# Fitting a nanobody to subunit F of Na(+)-translocating NADH-quinone reductase

How can one binder accommodate greasy side chains, charged groups and exposed backbone all at once? That is the problem at this site on subunit F of Na(+)-translocating NADH-quinone reductase from Negativicutes, where strands lie beside helices and loops. Every structure and outcome here is inferred by computation, and none is observed in an experiment.

Target sequence: MPQLMTKEEIHEFGLQILSRYLEANAYEIEMMHPNMQMFPHIIAKKNGQLVFIIAATDVYPNKGSFADSEKAALLENAAKFDAQAACAYLGIANAAGAKAKDKELCGKAYKNANFLTDFGGLEFIYFKD

Starting nanobody: QVQLVESGGGLVQAGGSLRLSCTASGYSLSINSMAWYRQAPGKERELVAAILKDGGTIYADSVKGRFTISRDNTKNTVSLQMDSLKPEDTAVYYCNAFLRGGRSGLYDFFWGQGTQVTVSS

Numbering is sequential along each chain, not by an antibody scheme. Each variant is compared with the parent, the best design so far. Edits always fall in the binder, mostly in its binding loops, CDR1 to CDR3.

## A50E

Problem: What does A50E do in CDR2?

Solution: The variant falls far behind in the prediction. Ala50 only grazes target Met31, and with glutamate no reliable binding arrangement emerges. There may be little room for a larger, charged group.

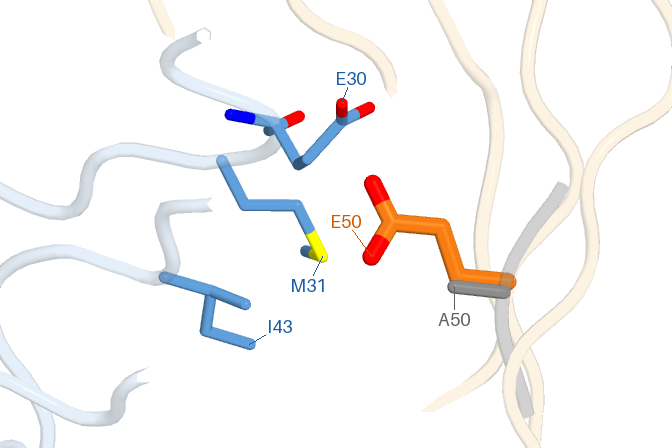
A50E overlaid on the parent's pose near target Glu30, Met31 and Ile43, with the old side chain gray, the new one orange and target residues blue. Only one of the repeated predictions is pictured each time, with dashes for its possible hydrogen bonds; the text goes by what most predictions agree on, which may be fewer bonds.

## K53Y and Y59F

Problem: How do K53Y and Y59F fare together in CDR2?

Solution: The modelled interface deteriorates. Lys53 makes a backbone hydrogen bond to target Glu30, whereas Tyr53 merely brushes Glu28 and Glu30. Either ring at binder position 59 skims target Lys80 and Phe81.

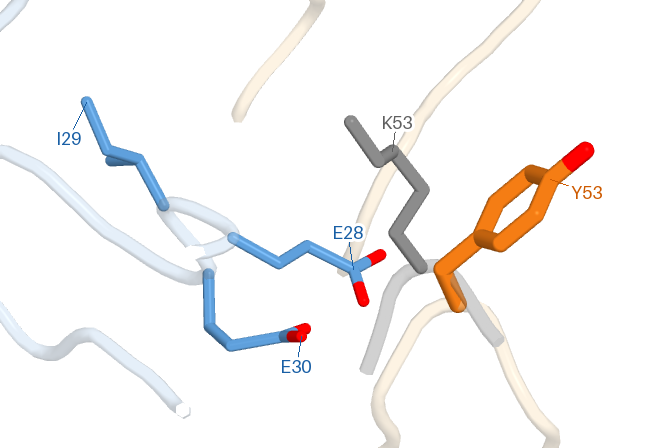
K53Y beside target Glu28, Ile29 and Glu30.

## I58Q

Problem: Does CDR2 accept the polar edit I58Q?

Solution: The calculation strongly disfavors it. Ile58 rests against target Leu50 and Phe81, while the glutamine variant cannot be placed with confidence. An amide probably suits these oily neighbors poorly.

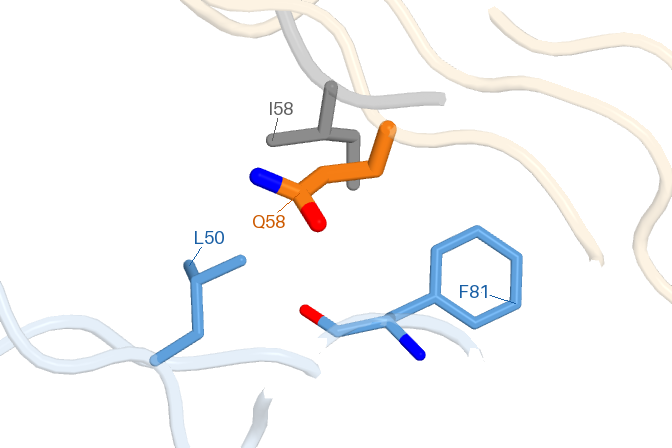
I58Q beside target Leu50 and Phe81.

## I58F and Y59F

Problem: What follows from I58F with Y59F?

Solution: The pair comes out behind in the prediction. Phe58 keeps target Leu50 and Phe81 and also reaches Ile43, while Phe59 stays peripheral. However, binder Arg100 loses its salt bridge to target Glu23.

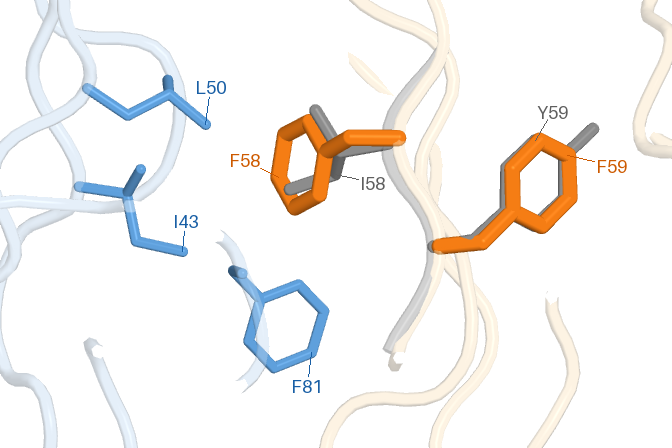
I58F and Y59F with target Ile43, Leu50 and Phe81.

## Y59F

Problem: What does Y59F do alone?

Solution: The prediction is essentially unchanged, and the parent stays. With or without its hydroxyl, the ring hardly meets target Lys80 and Phe81. This points to K53Y and I58F as the likely causes of the paired setbacks.

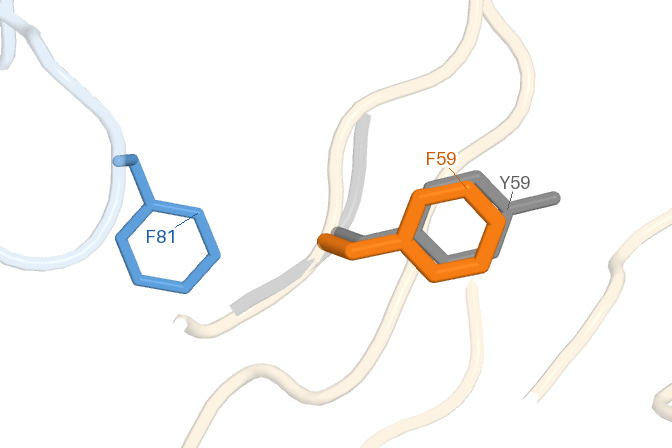
Y59F near target Phe81.

## S33D and L52P

Problem: How does S33D in CDR1 combine with L52P in CDR2?

Solution: The modelled interface deteriorates sharply. In the parent, Ser33 hydrogen-bonds to the backbone of target Glu30, and Leu52 leans on that residue. The variant has no dependable placement. Charge repulsion from aspartate or backbone strain from proline could be responsible.

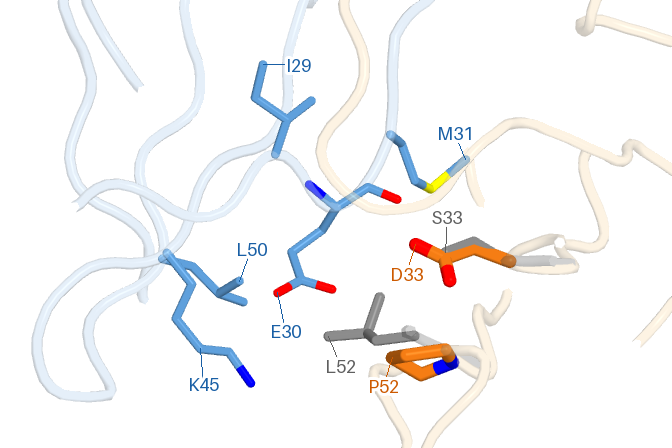
S33D and L52P overlaid on the parent's pose near target Ile29, Glu30 and Met31.

## I58E

Problem: Can CDR2 take a charge through I58E?

Solution: This variant is heavily disfavored by the calculation. Isoleucine's fit against target Leu50 and Phe81 gives way to an uncertain pose. Burying a carboxylate there would probably be costly.

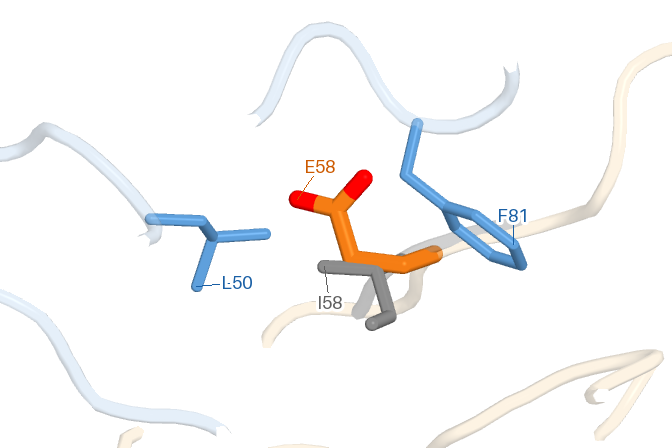
I58E beside target Leu50 and Phe81.

## I58L

Problem: Does the altered branching of I58L matter?

Solution: The variant draws level in the prediction and is not adopted. Leucine covers target Leu50 and Phe81 just as isoleucine does, suggesting that size and hydrophobicity matter more than branching.

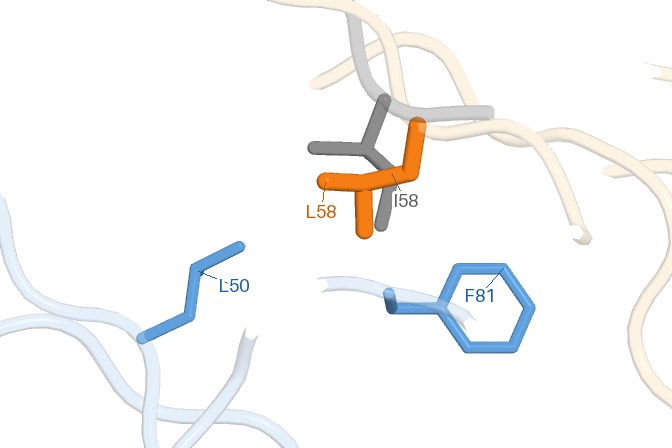
I58L beside target Leu50 and Phe81.

## I58F and Y107R

Problem: What happens when I58F joins Y107R in CDR3?

Solution: The calculation disfavors the combination. Phe58 retains target Leu50 but loses Phe81, and Arg107 gives up tyrosine's contact with target Met32 without finding a stable partner. Either loss could outweigh the new contact between binder Leu106 and target Glu12.

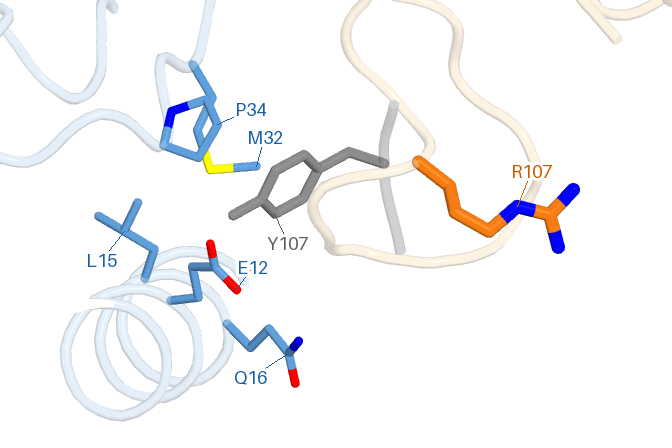
Y107R near target Leu15, Met32 and Pro34.

## F98Q

Problem: How does CDR3 respond to F98Q?

Solution: The variant comes out ahead in the prediction and becomes the parent. Phe98 lies across the target strand from Ile29 to Met32. Gln98 touches Met31 and hydrogen-bonds to the backbone of Met32, and satisfying that backbone may be worth more than broad coverage. Binder Leu52, Lys53 and Asp54 also gain strand contacts, although Ser33 loses its hydrogen bond and Arg100 its salt bridge.

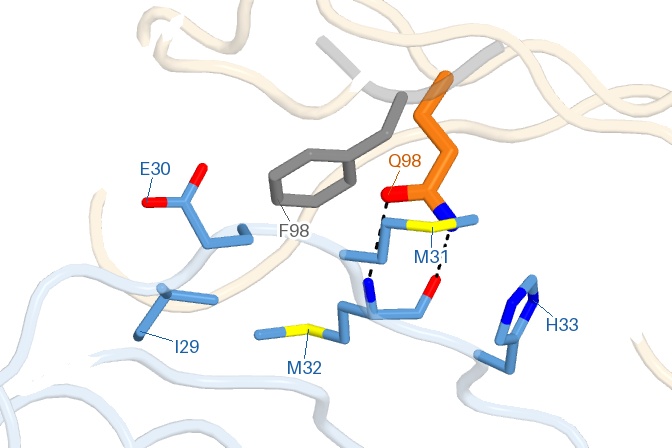
F98Q along target Ile29 to His33.

## F109M

Problem: What does F109M do farther along CDR3?

Solution: The modelled interface improves, and the edit is kept. In this parent Phe109 meets target Pro34, while Met109 reaches both His33 and Pro34, perhaps because a flexible chain fits more easily. Binder Tyr107 also gains a hydrogen bond to the backbone of target Ile29.

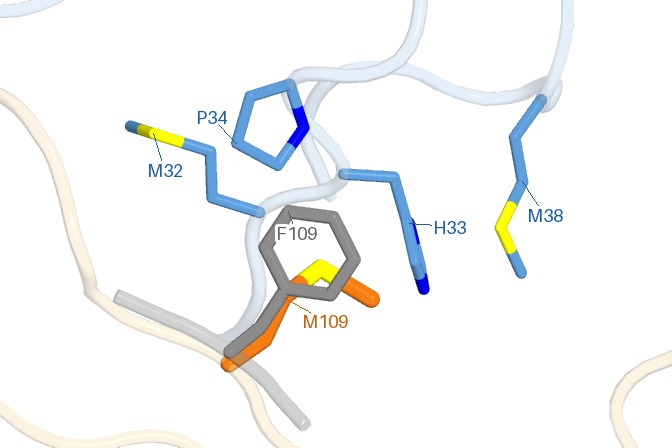
F109M beside target His33 and Pro34.

## K53R and Q98D

Problem: How does K53R in CDR2 fare with Q98D in CDR3?

Solution: The pair lands far behind in the prediction. Arg53 keeps lysine's contacts with target Glu30, adding a salt bridge to Glu28 and a hydrogen bond to the Ile29 backbone. Asp98, however, loses glutamine's hold on target Met31 and Met32. Shorter and unable to donate a hydrogen bond, aspartate is the likelier liability, though neither edit is tested alone.

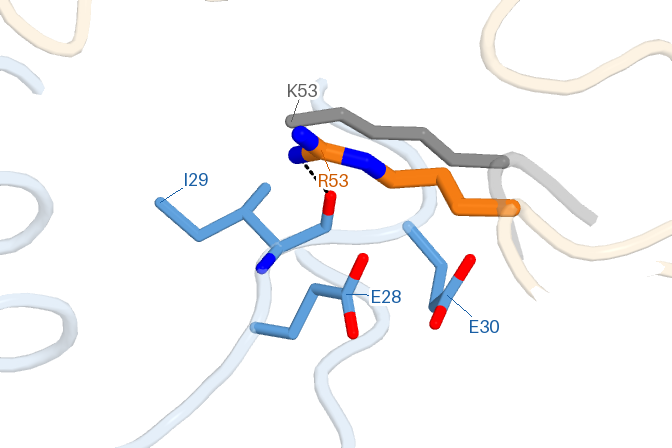
K53R beside target Glu28, Ile29 and Glu30.

## Y107F and M109Q

Problem: What comes of pairing Y107F and M109Q in CDR3?

Solution: The calculation favors this variant, making it the parent. Phe107 gives up tyrosine's hydrogen bond to the target Ile29 backbone but nestles against Met31 as well as Ile29 and Met32. Gln109 keeps methionine's contacts and adds a hydrogen bond to target His33. Binder Asn32 and Ser33 gain bonds to the backbone of target Glu30 as some CDR2 contacts lapse. The credit cannot be divided between the edits.

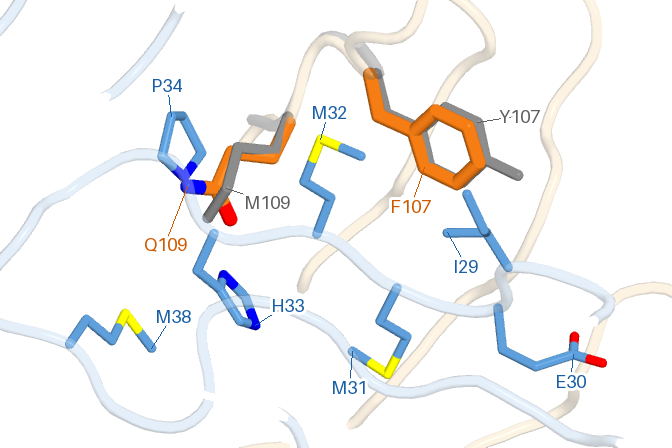
Y107F and M109Q along target Ile29 to Pro34.

## R103H

Problem: Does R103H in CDR3 make a difference?

Solution: The prediction hardly moves, and the parent stays. Arg103 forms a salt bridge with target Glu12, whereas His103 has no lasting partner. That bridge seems dispensable, or is offset by binder Leu106 now touching Glu12.

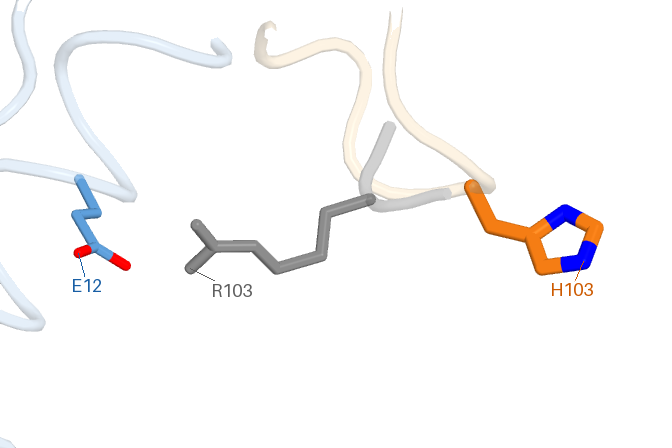
R103H near target Glu12.

## Q98F

Problem: What happens when Q98F restores the starting residue?

Solution: The modelled interface deteriorates greatly. Phe98 again spans target Ile29 to Met32, but glutamine's bond to the Met32 backbone disappears. So do links from binder Asn32, Glu46 and Ser104 to target Glu30, Lys80 and Gln16, respectively. This single edit supports the value of glutamine here.

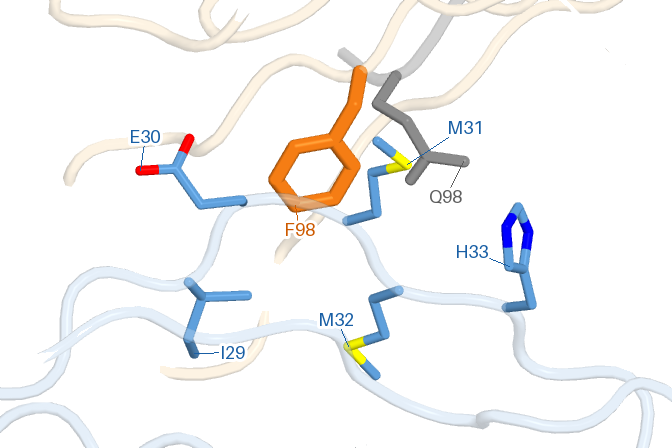
Q98F along target Ile29 to His33.

## Q98Y and F107Y

Problem: How do two tyrosines, Q98Y and F107Y, fare?

Solution: They are strongly disfavored by the calculation. Tyr98 covers the strand as phenylalanine does, again without the bond to the target Met32 backbone, and the same more distant links vanish. Tyr107 keeps target Met32 but loses Ile29 and Met31. The resemblance to Q98F implicates the ring at position 98, though both edits may contribute.

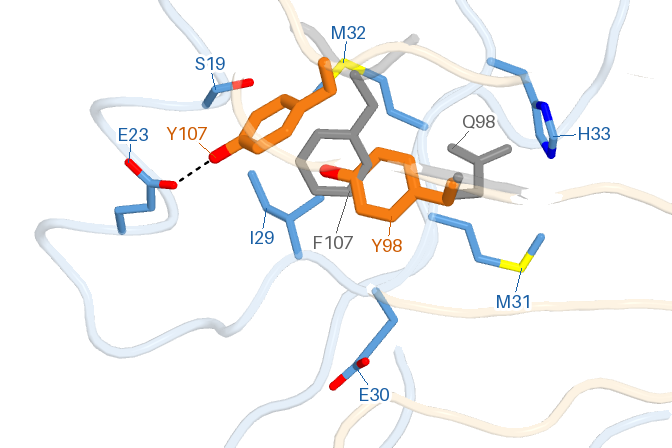
Q98Y and F107Y near target Glu23 and Ile29 to His33.

## D54P and L106F

Problem: What does D54P in CDR2 do alongside L106F in CDR3?

Solution: The variant comes out far behind in the prediction. Pro54 loses aspartate's salt bridge to target Lys45, and neighboring binder Lys53 loses its bonds to target Glu28 and Glu30. Phe106 adds target Glu12 to leucine's contacts with Leu15, Gln16 and Met32. Proline may distort CDR2, but the bulkier ring could share the blame.

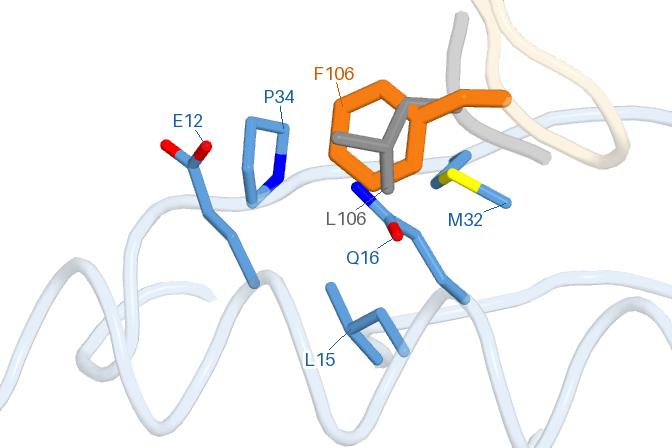
L106F among target Glu12, Leu15, Gln16 and Met32.

## What this target wants

The best design is the Y107F and M109Q variant, which differs from the start by F98Q, Y107F and F109Q. It comes out far ahead of the start in the prediction, with a confidently modelled interface.

Final nanobody: QVQLVESGGGLVQAGGSLRLSCTASGYSLSINSMAWYRQAPGKERELVAAILKDGGTIYADSVKGRFTISRDNTKNTVSLQMDSLKPEDTAVYYCNAQLRGGRSGLFDQFWGQGTQVTVSS

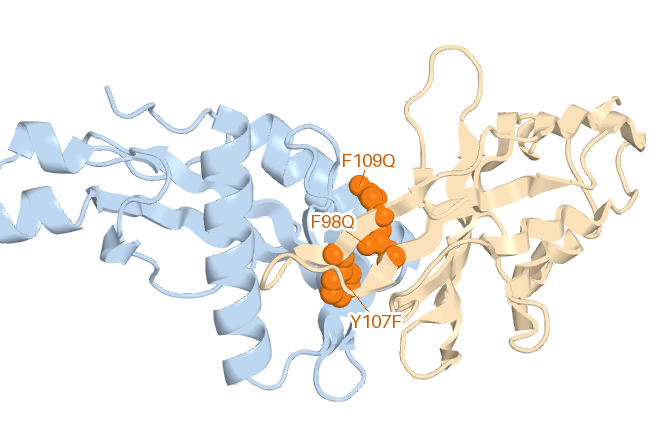
The final complex, with the target pale blue, the binder pale orange and side chains that differ from the start as orange spheres.

The predictions favor a binder that hydrogen-bonds to the target strand around Glu30 to Met32 while covering its methionines. Binder Gln98 is the clearest case, offering a neutral amide to the backbone of target Met32. Binder Asn32, Ser33 and Lys53 engage target Glu30, and Lys53 and Asp54 pair with the opposite charges of target Glu28 and Lys45. As a pair, binder Phe107 against the methionines and Gln109 beside target His33 are also favored. Position 58 prefers isoleucine or leucine against target Leu50 and Phe81, while the hydroxyl at binder position 59 and the charge at 103 appear optional.

The calculations argue against glutamate at binder position 50, polar groups at 58 and phenylalanine at 98. On the weaker evidence of paired edits, they also discourage aspartate at 33 or 98, tyrosine at 53 or 98, phenylalanine at 58, arginine at 107 and proline at 52 or 54.